# Designing a nanobody against an XRE-family helix-turn-helix domain

The target is the XRE-family helix-turn-helix domain of a DNA-binding transcriptional regulator from Lactobacillales.

Target sequence: MKNKVRGYRTMGGYNQKQLADILEITPQSLSAKENGRRSFNDFEKVLLLDLFKEIEPELTIDKLFFDQEVSKS

Starting nanobody, numbered sequentially along the chain: DVQLVESGGGLVQPGGSLRLSCAYSGSGFRILIIDWYRQAPGKERELVAGIIISRASDADSTNYADSVKGRFTISRDSAKNTVYLQMNSLKPEDTAVYYCNAKALRNRILYGYWGQGTQVTVSS

All structures and binding effects described here come from computation, and none has been measured.

## Trial 1: G112R

What happens when arginine replaces the nanobody's Gly112, a CDR3 residue with no steady target contact?

The replacement is predicted to boost binding, and this design becomes the reference, the best so far against which the next trial is judged. Arg112 forms a salt bridge with the target's Asp21 and a hydrogen bond to its backbone. A long, positive side chain probably reaches an acidic site that glycine leaves unused.

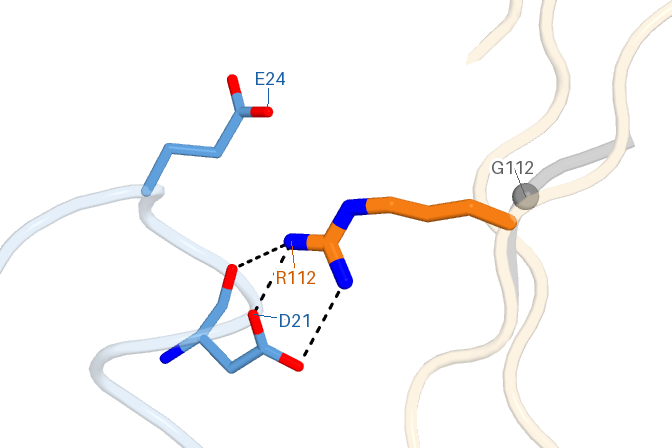
G112R beside the target's Asp21 and Glu24, with the old side chain gray, the new one orange and target residues blue. In every panel, a dashed line is a polar contact in that particular model; the text follows the consensus of the predictions, so the two can differ.

## Trial 2: R108K

Arg108 in CDR3 hydrogen-bonds to the backbone of the target's Gly12 and lies against its Gly13 and Tyr14. How does lysine compare?

Predicted binding is about the same, so the reference stands. Lys108 makes the same contacts with this target loop, which suggests that they do not depend on arginine's guanidinium group.

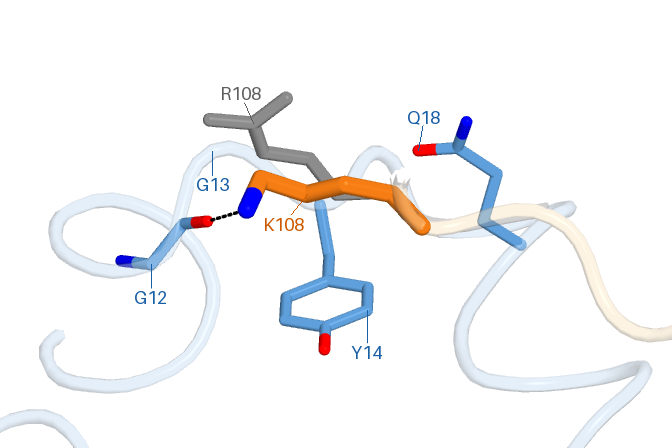
R108K with the target's Gly12, Gly13, Tyr14 and Gln18.

## Trial 3: R30W

In CDR1, Arg30 forms salt bridges with the target's Asp50 and Glu54, hydrogen-bonds to the Asp50 backbone and touches Leu51. What does tryptophan do here?

It is predicted to diminish binding, and Arg30 stays. Trp30 rests against the same helix residues but makes neither the salt bridges nor the hydrogen bond, and several contacts elsewhere disappear. Packing by a neutral ring seems a poor substitute for polar bonds on this acidic patch.

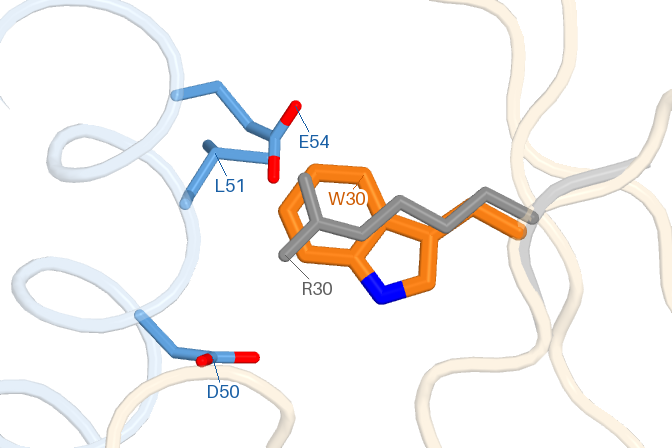
R30W with the target's Asp50, Leu51 and Glu54.

## Trial 4: K103D

Lys103 in CDR3 leans on the target's Glu24 and forms a salt bridge with it. What follows from reversing the charge with aspartate?

The result is a large predicted loss, and the reference keeps its lysine. The complex can no longer be modelled with confidence, so no new contacts can be assigned. Aspartate probably both removes the attraction to Glu24 and introduces repulsion.

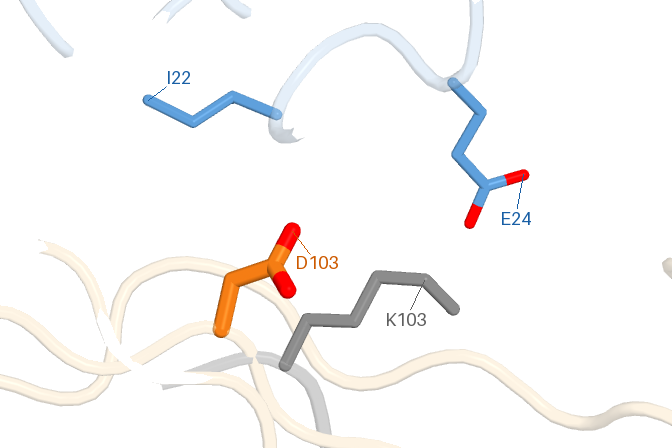
K103D with the target's Ile22 and Glu24.

## Trial 5: L105K

The CDR3 residue Leu105 sits against the target's Ile22. How does the design respond to lysine in its place?

It is predicted to bind far worse and is set aside. No reliable bound arrangement emerges. A plausible cause is that lysine disrupts a hydrophobic pairing and brings a charge that is costly to shield from water next to Ile22.

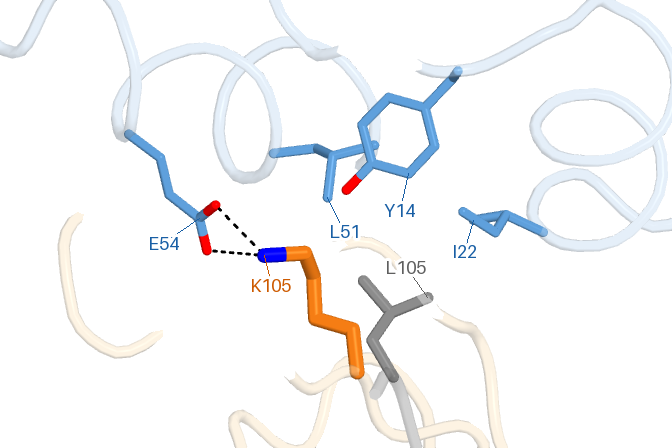
L105K with the target's Tyr14, Ile22, Leu51 and Glu54.

## Trial 6: R55L

Arg55 in CDR2 makes a salt bridge with the target's Glu54. What is the effect of an uncharged leucine?

The replacement is predicted to be tolerated, with no clear gain, so it is not carried forward. Leu55 touches Glu54, and its backbone hydrogen-bonds to the target's Asp50. The nanobody's Lys103 also loses its salt bridge with Glu24. The new contacts may offset these losses, and a charge at position 55 appears dispensable.

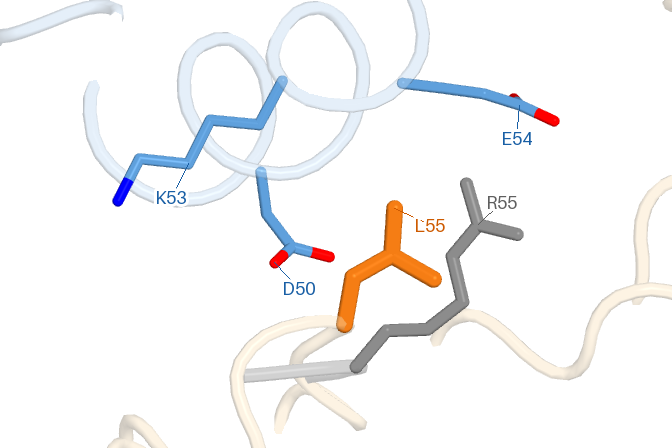
R55L with the target's Asp50, Lys53 and Glu54.

## Trial 7: I33W

Ile33 in CDR1 contacts Phe43 and Leu47 on a target helix. How does the larger tryptophan fare?

Tryptophan is predicted to be advantageous, and it joins Arg112 in the new reference. Trp33 keeps both hydrophobic contacts and also reaches the target's Glu24. Its broad ring probably covers more of this surface, outweighing contacts lost elsewhere, including the salt bridge from the nanobody's Arg55 to Glu54.

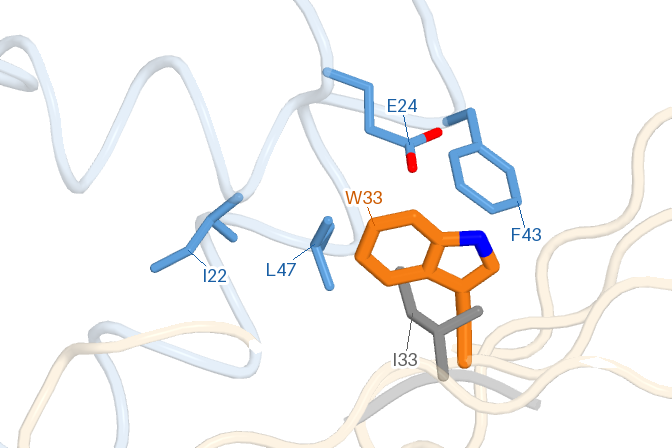
I33W with the target's Ile22, Glu24, Phe43 and Leu47.

## Trial 8: R108H

In the current reference, Arg108 of CDR3 rests on the target's Gly13 and Tyr14. What changes with histidine?

Predicted binding hardly moves, and arginine remains. His108 preserves that packing and hydrogen-bonds to the target's Gly12 backbone, while the nanobody's Asn63 loses touch with Phe43. Since histidine is mostly neutral, this site probably does not require a positive charge.

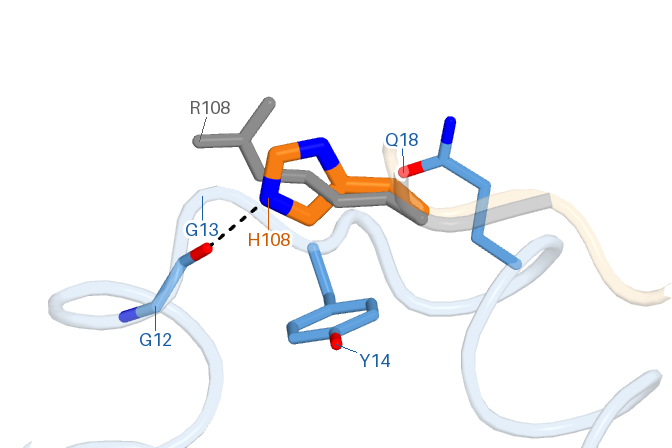
R108H with the target's Gly12, Gly13, Tyr14 and Gln18.

## Trial 9: A59I

Ala59 in CDR2 has no lasting contact with the target. What does the bulkier isoleucine do there?

The predicted effect is neutral, leaving the reference unchanged. Ile59 does not settle against the target either, so its added hydrophobic surface apparently has no partner.

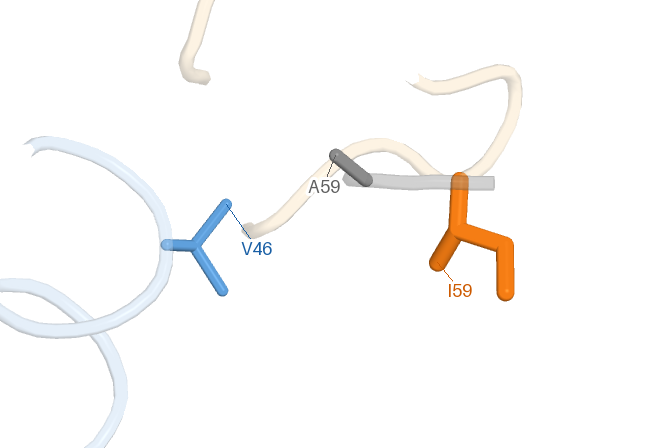
A59I with the target's Val46.

## Trial 10: L110G

Leu110 in CDR3 packs against the target's Ile22. What happens when glycine removes the side chain?

The design is predicted to bind better and becomes the reference, now carrying G112R, I33W and L110G. Gly110 only grazes Ile22, but the nanobody's Lys103 gains packing against Ile22 and Glu24 and a hydrogen bond to the Asp21 backbone. Meanwhile, the nanobody's Arg112 gives up its bonds to Asp21, and its Asn63 leaves Phe43. The extra room or flexibility may let Lys103 sit more closely against the target.

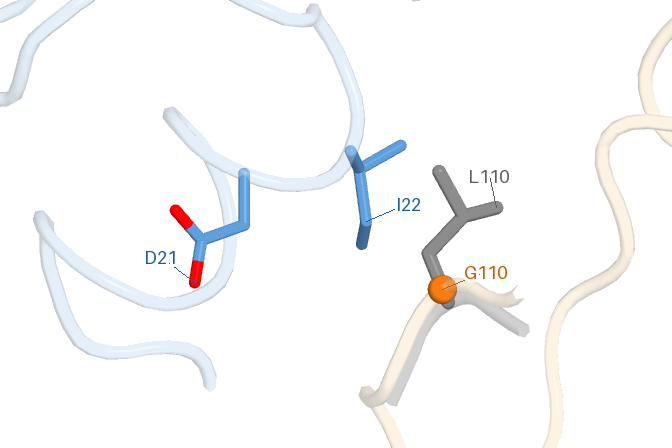
L110G with the target's Asp21 and Ile22.

## Trial 11: I52L

Ile52 in CDR2 covers the target's Phe43, Val46 and Leu47. How does its isomer, leucine, perform?

Leucine is predicted to be tolerated without offering an advantage, so isoleucine stays. Leu52 touches the same residues. This hydrophobic helix face seems to accept either branching pattern in a side chain of this size.

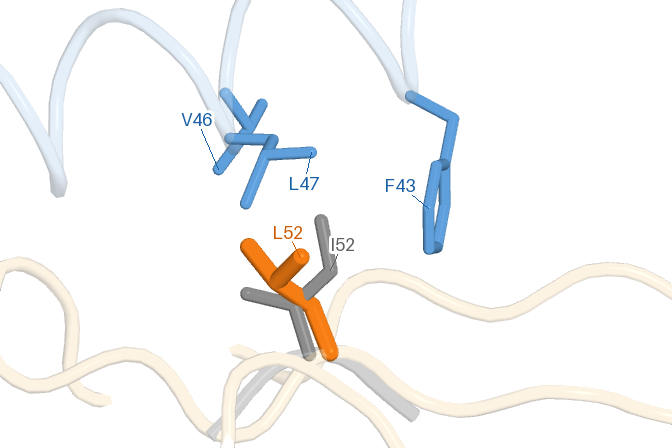
I52L with the target's Phe43, Val46 and Leu47.

## Trial 12: R108V

Arg108 in CDR3 now hydrogen-bonds to the target's Gly13 backbone and lies along Gly13 and Tyr14. What comes of a short, nonpolar valine?

There is no clear predicted gain or loss, and the reference holds. Val108 lacks the hydrogen bond and packs against the target's Tyr14 and Gln18, while the nanobody's Leu32 slips off Leu47. The shifted packing may compensate, suggesting that the hydrogen bond is not essential.

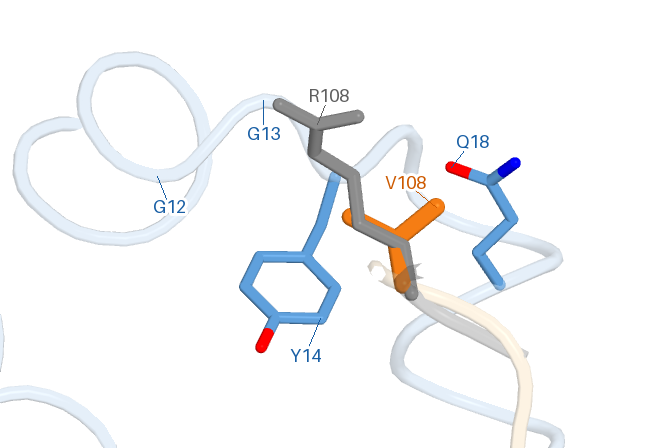
R108V with the target's Gly12, Gly13, Tyr14 and Gln18.

## Trial 13: R108G

What if glycine replaces the same Arg108, with its hydrogen bond to the target's Gly13 and its packing on Gly13 and Tyr14?

This replacement is predicted to be damaging and is dropped. Gly108 makes only faint contact with the target's Tyr14, Gln18 and Ile22. Every tolerated residue here packs against Tyr14, so losing that support is a likely cause, although added loop flexibility could contribute.

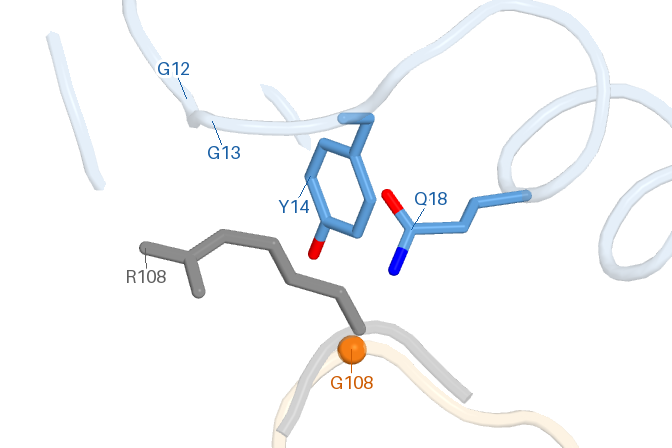
R108G with the target's Gly12, Gly13, Tyr14 and Gln18.

## Trial 14: R55Q

At this stage, Arg55 in CDR2 uses its backbone to hydrogen-bond to the target's Asp50. What difference does glutamine make?

Binding is predicted to stay level, and Arg55 is retained. Gln55 keeps the backbone bond, although the nanobody's Arg30 and Leu32 lose their packing on Asp50 and Leu47, respectively. Together with the leucine result, this suggests that the main chain matters more here than the side chain.

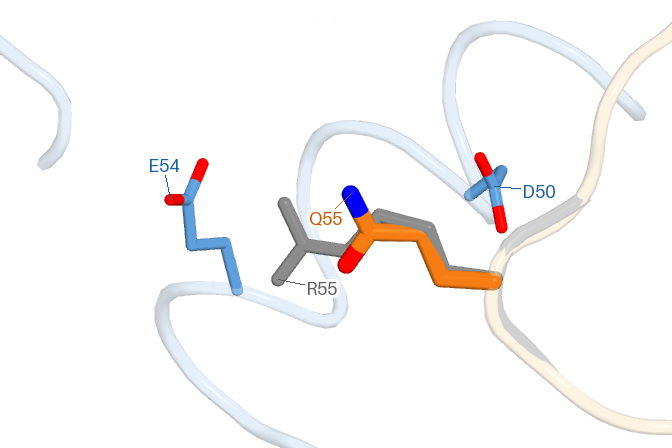
R55Q with the target's Asp50 and Glu54.

## Trial 15: R108I

How does isoleucine compare with Arg108 in CDR3, which bonds to the target's Gly13 backbone and rests on Gly13 and Tyr14?

Isoleucine brings a predicted loss, so the reference is unchanged. Ile108 packs against the target's Tyr14 and Gln18, and the nanobody's Asn63 regains contact with Phe43. The tolerated valine has the same partners and also lacks the hydrogen bond, so the contacts do not explain the difference.

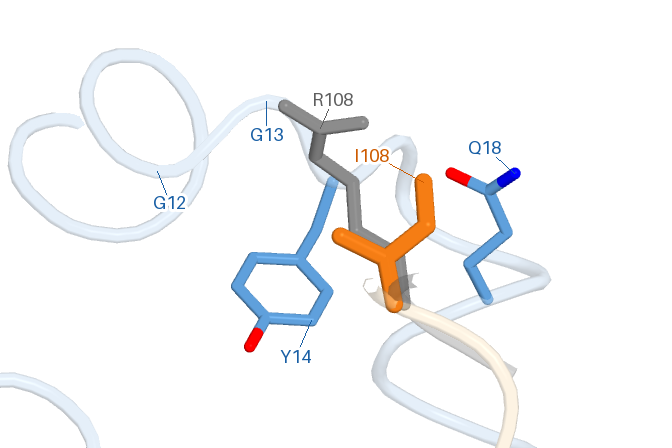
R108I with the target's Gly12, Gly13, Tyr14 and Gln18.

## Trial 16: W33I

Trp33 in CDR1 spans the target's Glu24, Phe43 and Leu47. What does restoring isoleucine do now that Gly110 is present?

It is predicted to diminish binding sharply, and tryptophan stays. Ile33 contacts Phe43 and Leu47 but falls short of Glu24. The nanobody's Leu32 and Lys103 lose their packing on Leu47 and Glu24, respectively, although Lys103 gains a salt bridge with Asp21. As trial 7 also suggests, the large ring probably fills space that isoleucine cannot.

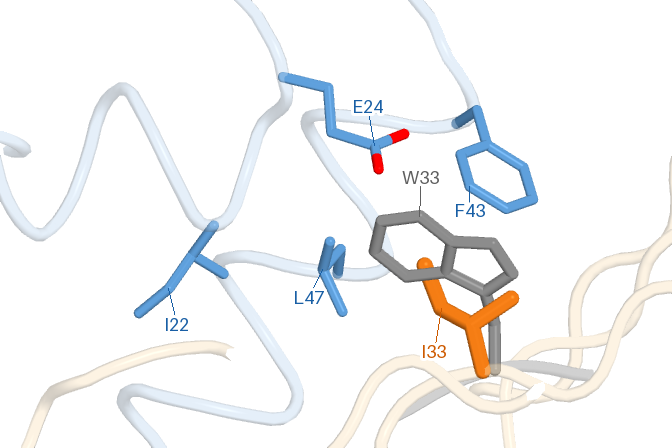
W33I with the target's Ile22, Glu24, Phe43 and Leu47.

## Trial 17: K103Y

Lys103 in CDR3 now packs against the target's Ile22 and Glu24, forms a salt bridge with Glu24 and hydrogen-bonds to the Asp21 backbone. What results from a tyrosine here?

The design is predicted to bind far worse and is not kept. As with aspartate, the model finds no dependable placement on the target. Both replacements remove a flexible, positively charged side chain, which this site probably needs, and the ring may also crowd its neighbors.

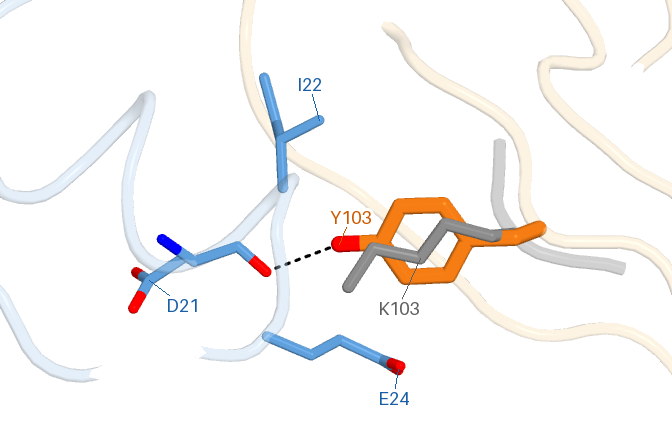
K103Y with the target's Asp21, Ile22 and Glu24.

## Trial 18: R30K

Arg30 in CDR1 forms salt bridges with the target's Asp50 and Glu54, packs against Asp50 and hydrogen-bonds to its backbone. What is the effect of lysine?

The outcome is a predicted loss, and arginine is kept. Lys30 preserves the salt bridges and hydrogen bond but not the packing. The nanobody's Ser54 gains packing on Asp50, while its Arg55 loses the backbone bond to that residue. Charge alone seems insufficient, and arginine's flat guanidinium group may fit the patch better.

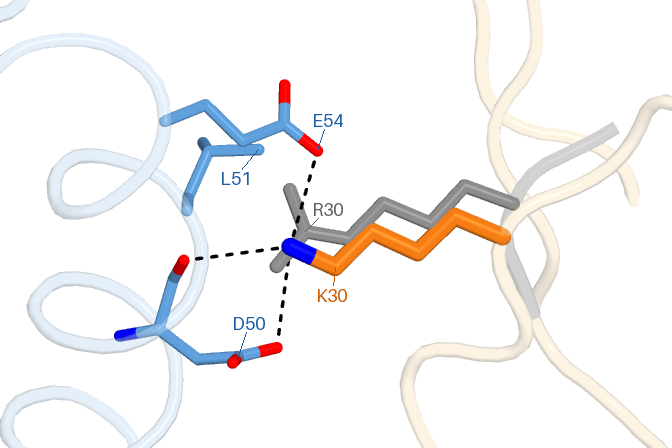
R30K with the target's Asp50, Leu51 and Glu54.

## The final design

The best design overall comes from trial 10 and combines G112R, I33W and L110G. It is predicted to bind far better than the starting nanobody, and its interface is modelled with confidence.

Final sequence: DVQLVESGGGLVQPGGSLRLSCAYSGSGFRILWIDWYRQAPGKERELVAGIIISRASDADSTNYADSVKGRFTISRDSAKNTVYLQMNSLKPEDTAVYYCNAKALRNRIGYRYWGQGTQVTVSS

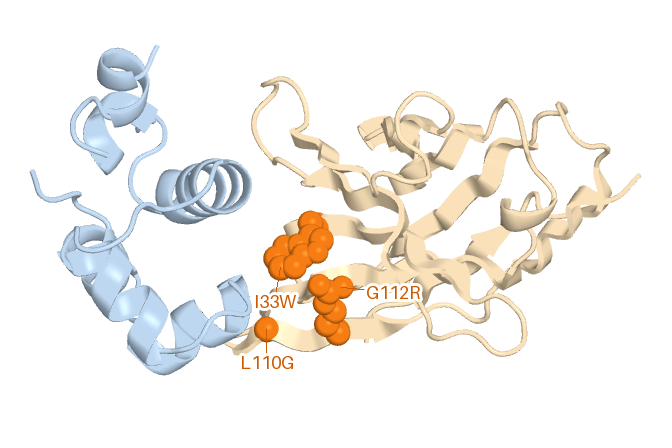
The final complex, with the target pale blue, the nanobody pale orange and side chains that differ from the start as orange spheres.

## What this target wants from a binder

The predictions favor positive side chains at two acidic patches. Around the target's Asp21 and Glu24, they favor lysine at nanobody position 103 and arginine at 112, both of which end up forming salt bridges with Glu24. At the target's Asp50 and Glu54, they favor arginine at position 30, accompanied by hydrogen bonds to Asp50 from the nanobody's Ser54 and the backbone of residue 55.

On the target's hydrophobic face of Phe43, Val46 and Leu47, the predictions favor tryptophan at position 33 and accept isoleucine or leucine at 52. Near the target's Ile22, they favor leucine at 105 and glycine at 110, which may leave room for Lys103.

Nanobody positions 55 and 59 tolerate the replacements tried. Position 108 accepts arginine, lysine, histidine or valine against the target's Tyr14. The predictions advise against glycine or isoleucine there, aspartate or tyrosine at 103, lysine at 105, tryptophan or lysine at 30, and a return to isoleucine at 33.